A nanobody against a HicB family antitoxin

The starting design is a 123-residue nanobody modelled against a type II toxin-antitoxin system HicB family antitoxin from an unclassified Quinella. Its CDR2 loop lies across target helices, while CDR3 pairs with the backbone of a target loop. All structures and binding outcomes here are computed, not measured.

Target: MKYVYPAIFRKDKEMKDTWCVEFPDVAGAATYGYSLYEALEMAEDALNGIMVMWEDFKAGKSNLPMNNRIVEPTPIEQVKAEPDEFSTSAFVTLIKADTDAYRKLYLNND

Starting design: QVQLVESGGGLVQAGGSLRLSCAASGALLSLAQVTWFRQAPGKEREFVAAVRIYSGLTTYLPSVKGRFTISRDNAKNTVYLQMSSLKPEDTAVYYCGGSLLFYAPKEGDYDYWGQGTQVTVSS

This is the structural model for those sequences.
Amino acid sequence: MKYVYPAIFRKDKEMKDTWCVEFPDVAGAATYGYSLYEALEMAEDALNGIMVMWEDFKAGKSNLPMNNRIVEPTPIEQVKAEPDEFSTSAFVTLIKADTDAYRKLYLNND
Amino acid sequence: QVQLVESGGGLVQAGGSLRLSCAASGALLSLAQVTWFRQAPGKEREFVAAVRIYSGLTTYLPSVKGRFTISRDNAKNTVYLQMSSLKPEDTAVYYCGGSLLFYAPKEGDYDYWGQGTQVTVSS
């Protein structure tokens, strides 16, 4: 299936070129990178990975407790990104996932 | 339920190499990521490297990037840490941790732990 979720990127105050990423609507998909490019790559992978786990849980293929950790995407214009105590800047962007393509590439069709 | 067992630690001279293994007794694919941590005496556990089990994507502590390589073999339910260009400051007990989270920087973010393997780098 295809998904689009907003993500908040925060640049760390102390670690050079480090970005922390959180998904307000997708618990457990938070991630980071030691460059903006890496943070984007890791965020896309995290969203695909957790949506696969969620789909498998809903289909009864997994016993992992997903506990309603995923909700409908918040419209990007309603997501506020502000630096926290540990960051110098923040912005919001959209991350997409395609779990059918992801399964084909990494999980051998299941 | 997954149980993790580390192996491959030992004594090595500076500039040398070691390969650590983290063998899972259950399906490795039940985890989002496996991470190597290290702990020197009197210090907190330090993140070293993580691998995403599905994609094989990796993240490294900057001070080990280029020297250490983490990988996984899902068919063998094993995660590896290939360490090269070892330095005395790499001396620690190395632990593998398994998590259902894609961002698990802290010890408390891990559901499964191995018992650790000692790595000692002599000067």

Numbering runs sequentially along each chain, not by an antibody scheme, and residues belong to the binder unless marked as the target's. In CDR2, R52 and S55 converge on target D45, while Y54 covers a largely hydrophobic patch. In CDR3, F102 and Y103 make backbone hydrogen bonds to target G28 and A30, respectively. The best design so far, called the working design, is the parent and comparison for each new one.

The first design combines S55K and T58K. S55 hydrogen-bonds to target D45 and rests against target Y106; T58 grazes target E38 and M42. The prediction is a loss in affinity. K55 touches the same partners but loses the hydrogen bond, suggesting that a well-placed hydroxyl matters more here than opposite charge.

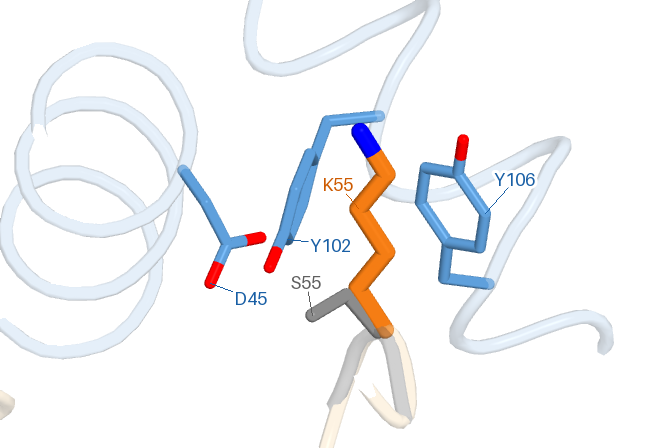
S55K near target D45, Y102 and Y106, with the old side chain gray, the new one orange and target residues blue. Here and below, any dashes link polar atoms that lie close in one sampled model; a bond that most other predictions lack is treated as absent in the text.

Next come Y54F and L101V. Y54 contacts target G49, V52, M53, Y102 and L107; L101 brushes target G28. Predicted affinity roughly equals that of the working design, which stays. F54 keeps all those contacts and V101 settles against target G28, so the tyrosine hydroxyl appears dispensable.

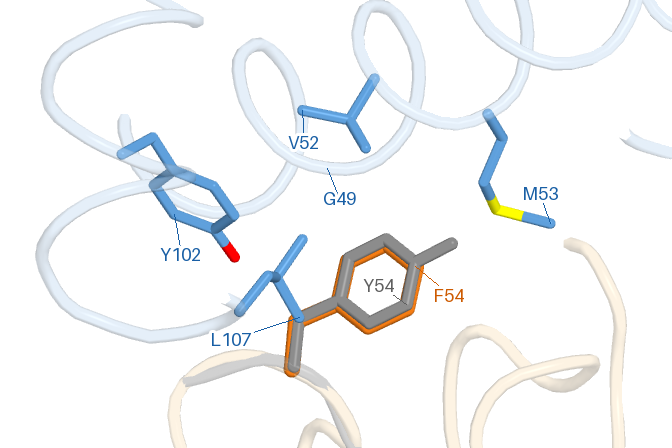
Y54F among target G49, V52, M53, Y102 and L107.

A32L and Y54R replace an alanine skimming target M53 and the ring covering the hydrophobic patch. Affinity is estimated to be far lower than the working design's. No reliable pose emerges; a charged side chain plausibly suits that patch poorly, though A32L may contribute.

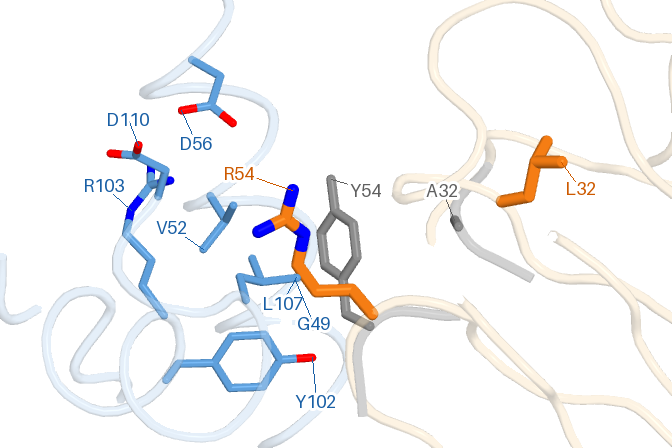
Y54R and A32L overlaid on the earlier pose, near target V52, Y102 and L107.

L29I and Y54S change a leucine just reaching target L107 and the same tyrosine. Modelled binding strength shrinks sharply. I29 meets target L107, and S54 hydrogen-bonds to target Y102 but abandons the rest of the patch. L57, T59 and P62 also lose contacts. A hydrogen bond apparently cannot replace the ring's broad coverage.

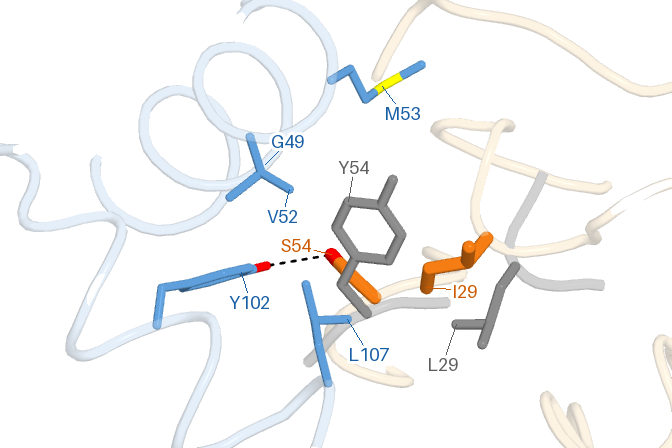
Y54S and L29I with target V52, M53, Y102 and L107.

Another design pairs L57V with F102W. L57 lies along target E41, M42 and D45, and the F102 ring against target A46, G49 and I50. The computed consequence for complex formation is a large loss, with no dependable pose. Tryptophan may be too bulky, valine too short, or both.

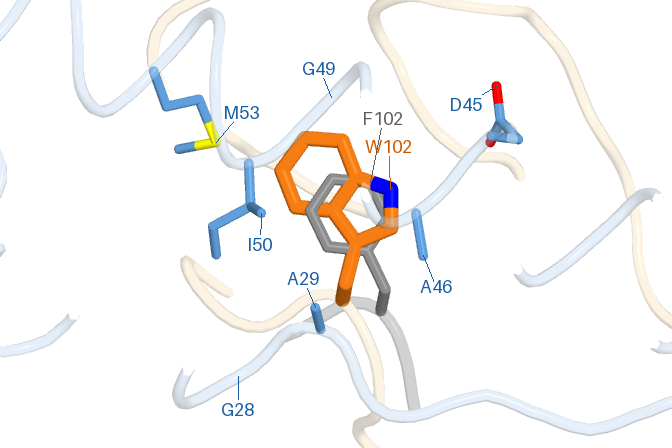
F102W beside target G28, A46, G49 and I50.

L100S and F102E alter a leucine with no steady contact and that same phenylalanine. Predicted binding is severely impaired. The binder's placement is uncertain, but burying a carboxylate against a nonpolar helix face would probably be costly.

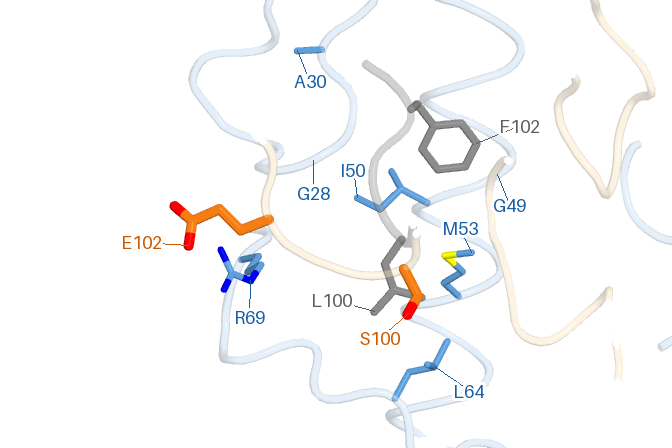
F102E and L100S overlaid on the earlier pose, near target G49, I50 and L64.

S55Y and L57N replace the serine bonded to target D45 and the leucine lying along the same helix. This design shows a large predicted loss in affinity and cannot be placed reliably. Crowding at position 55 and lost hydrophobic contact at 57 are both plausible causes.

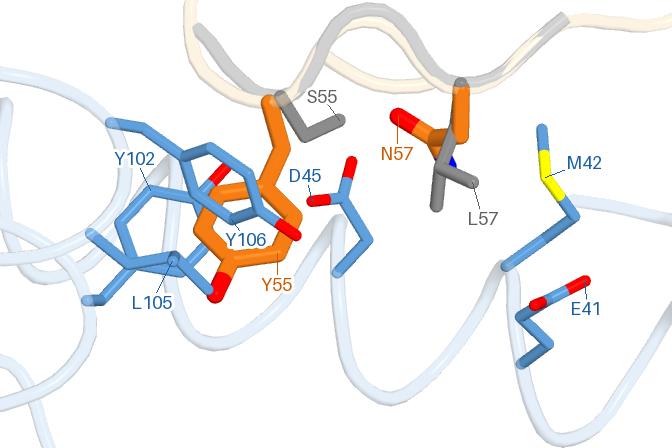
S55Y and L57N overlaid on the earlier pose, near target M42, D45 and Y106.

L101G and F102Y change neighbours at target G28: L101 brushes it, while F102 bonds to its backbone and leans on the nearby helix. Predicted affinity exceeds the working design's, and both replacements carry forward. Binder Y102 keeps phenylalanine's contacts, G101 remains marginal, and T59 loses target Y32. These contacts do not explain the gain or show which replacement supplies it.

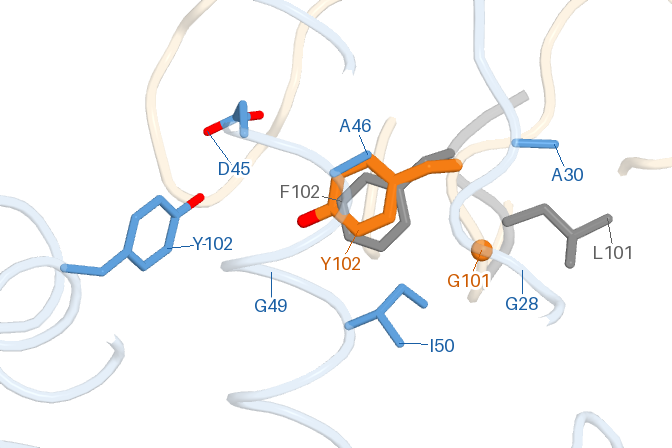
F102Y and L101G with target G28, A30, A46, G49 and I50.

Y54H and Y102F change the ring on the hydrophobic patch and the one against target A46, G49 and I50. Estimated affinity falls far below the working design's. F102 retains its contacts, but H54 loses target G49 and V52, and Y103 loses its backbone bond to target A30. The smaller, more polar histidine is a likely cause, although the reversion may also cost something.

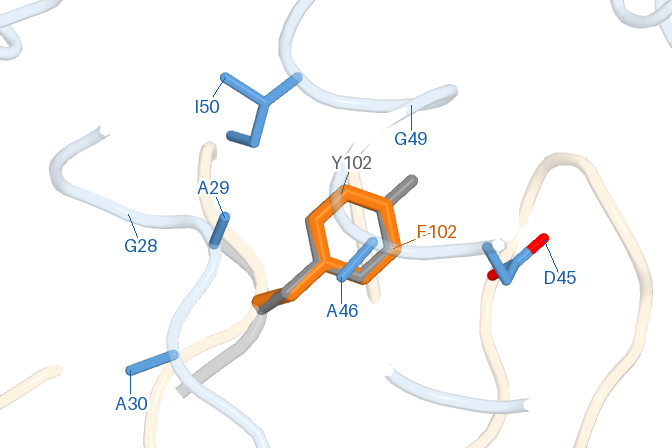
Binder Y102F beside target G28, A30, A46 and I50.

R52P comes next, with Y103R. R52 forms a salt bridge with target D45 and hydrogen-bonds to target T31 and the target M42 backbone; Y103 holds target A30. Computed binding strength drops steeply, leaving no trustworthy pose. Proline cannot supply arginine's polar bonds and may distort CDR2, while the share of Y103R is unknown.

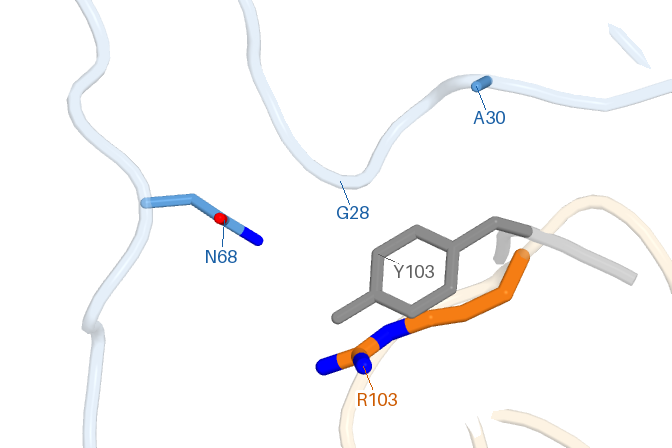
Y103R overlaid on the earlier pose, near target G28, A30 and N68.

R52P is then paired with L100I, changing that arginine and a leucine grazing target M53 and L64. For complex formation, the prediction is a large loss, and the pose is unresolved. Since L100I is a mild, peripheral change, proline is the likelier cause.

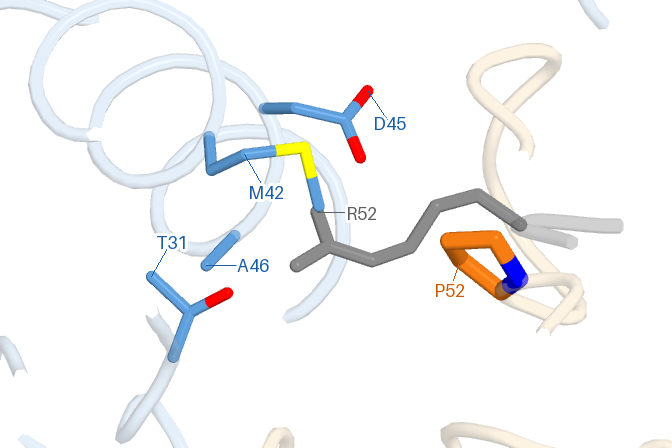
R52P with target T31, M42, D45 and A46.

R52H and A104L replace the same salt-bridging arginine and an alanine just reaching target Y32. Modelled binding is improved, and both join the working design. H52 gives up the salt bridge but hydrogen-bonds to target D45 and still touches target M42. L104 spreads over target C20, A30, T31 and Y32. F47 and T59 gain contact with target Y32, and A32 with target M53. Added packing on the strands may drive the gain, though neither replacement is tested alone.

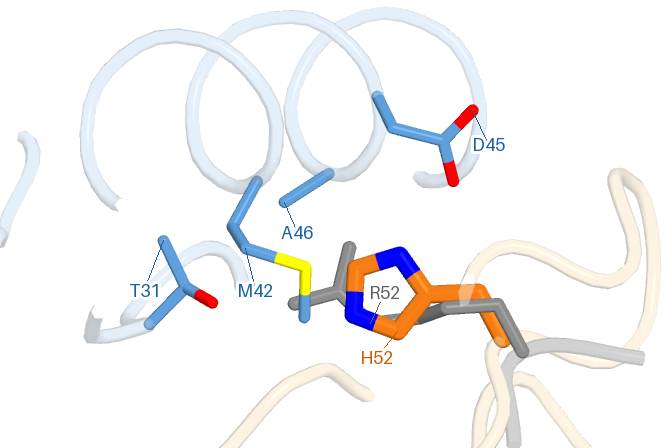
R52H with target T31, M42, D45 and A46.

L100V and K106S alter a leucine now resting on target L64 and a lysine salt-bridged to target D12. Essentially no change in affinity is predicted, so the working design stays. V100 only skims target I50, M53 and L64, and S106 has no steady partner, suggesting that neither original contact contributes much.

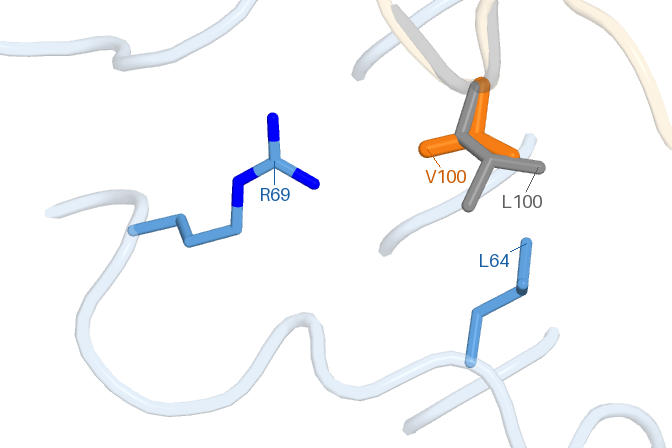
L100V near target L64 and R69.

S30N and S55F replace a serine grazing target L64 and the serine bonded to target D45. Affinity is estimated to be far lower than that of the working design, and neither replacement is kept. No reliable pose emerges, but as with lysine and tyrosine, a large side chain at position 55 probably sacrifices the hydrogen bond and may crowd the site. A contribution from S30N cannot be excluded.

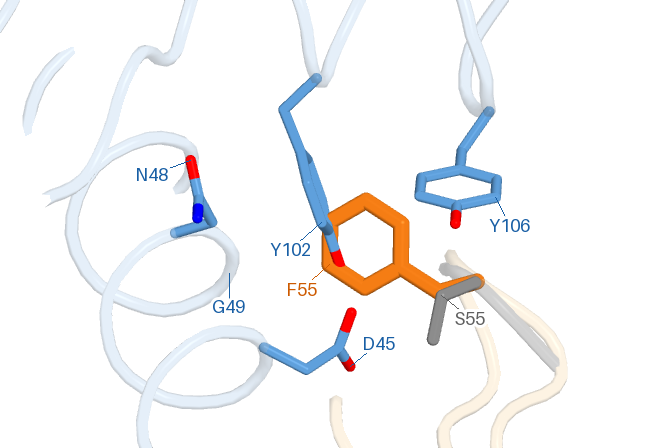
S55F overlaid on the earlier pose, near target D45, Y102 and Y106.

Q33E and Y103V change a glutamine without lasting contacts and a tyrosine that now only brushes target A30 and Y32. The computed affinity surpasses the working design's, and both are kept. E33 hydrogen-bonds to target Y32 and V103 restores the backbone bond to target A30, while L100 loses target L64. Valine's preference for an extended backbone may help, as may the glutamate's new bond.

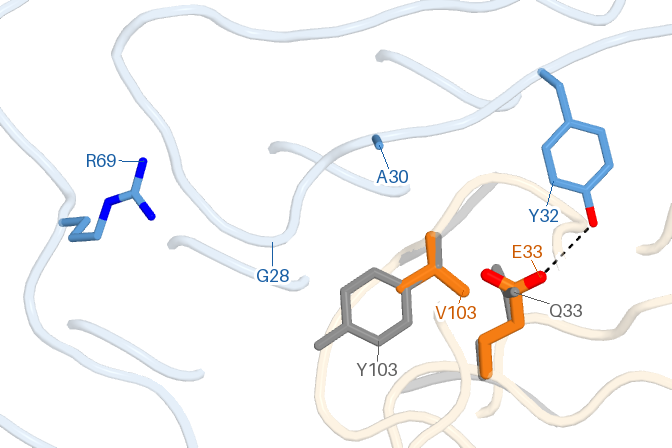
Y103V and Q33E with target G28, A30 and Y32.

A32E and Y54M replace the alanine skimming target M53 and the tyrosine on the hydrophobic patch. Predicted binding strength shrinks greatly, and placement is uncertain. Flexible methionine may not substitute for a flat ring, and the added charge may also hurt.

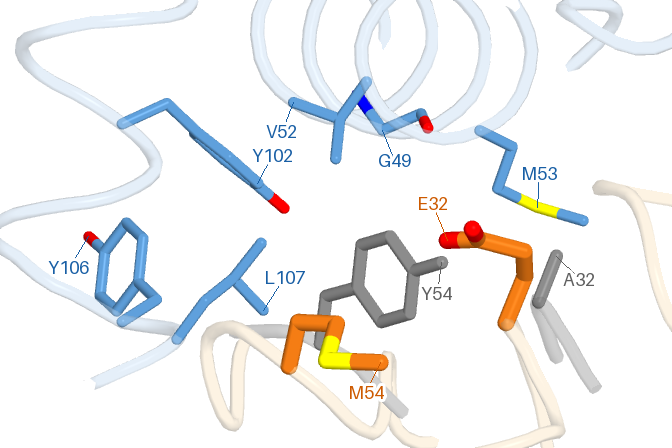
Y54M and A32E with target V52, M53, Y102 and L107.

The best design overall carries Q33E, R52H, L101G, F102Y, Y103V and A104L. It is predicted to bind far better than the start, with a confidently modelled interface.

Final design: QVQLVESGGGLVQAGGSLRLSCAASGALLSLAEVTWFRQAPGKEREFVAAVHIYSGLTTYLPSVKGRFTISRDNAKNTVYLQMSSLKPEDTAVYYCGGSLGYVLPKEGDYDYWGQGTQVTVSS

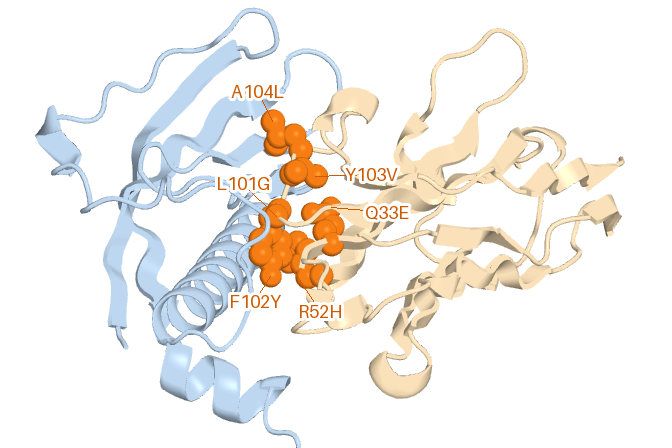
The final complex, with the target pale blue, the binder pale orange and side chains differing from the start as orange spheres.

In CDR2, the predictions favor tyrosine or phenylalanine at 54, a small serine at 55 and a hydrogen-bond donor such as histidine or arginine at 52 for target D45, with leucine retained at 57. In CDR3, they favor tyrosine at 102 beside glycine at 101, backbone pairing with target G28 and A30, valine at 103 and leucine at 104 over the target strands, supported by E33 from CDR1. They disfavor proline at 52, smaller polar or nonaromatic residues at 54, bulk at 55, and tryptophan or glutamate at 102. Because replacements come in pairs, each single-position preference remains an inference.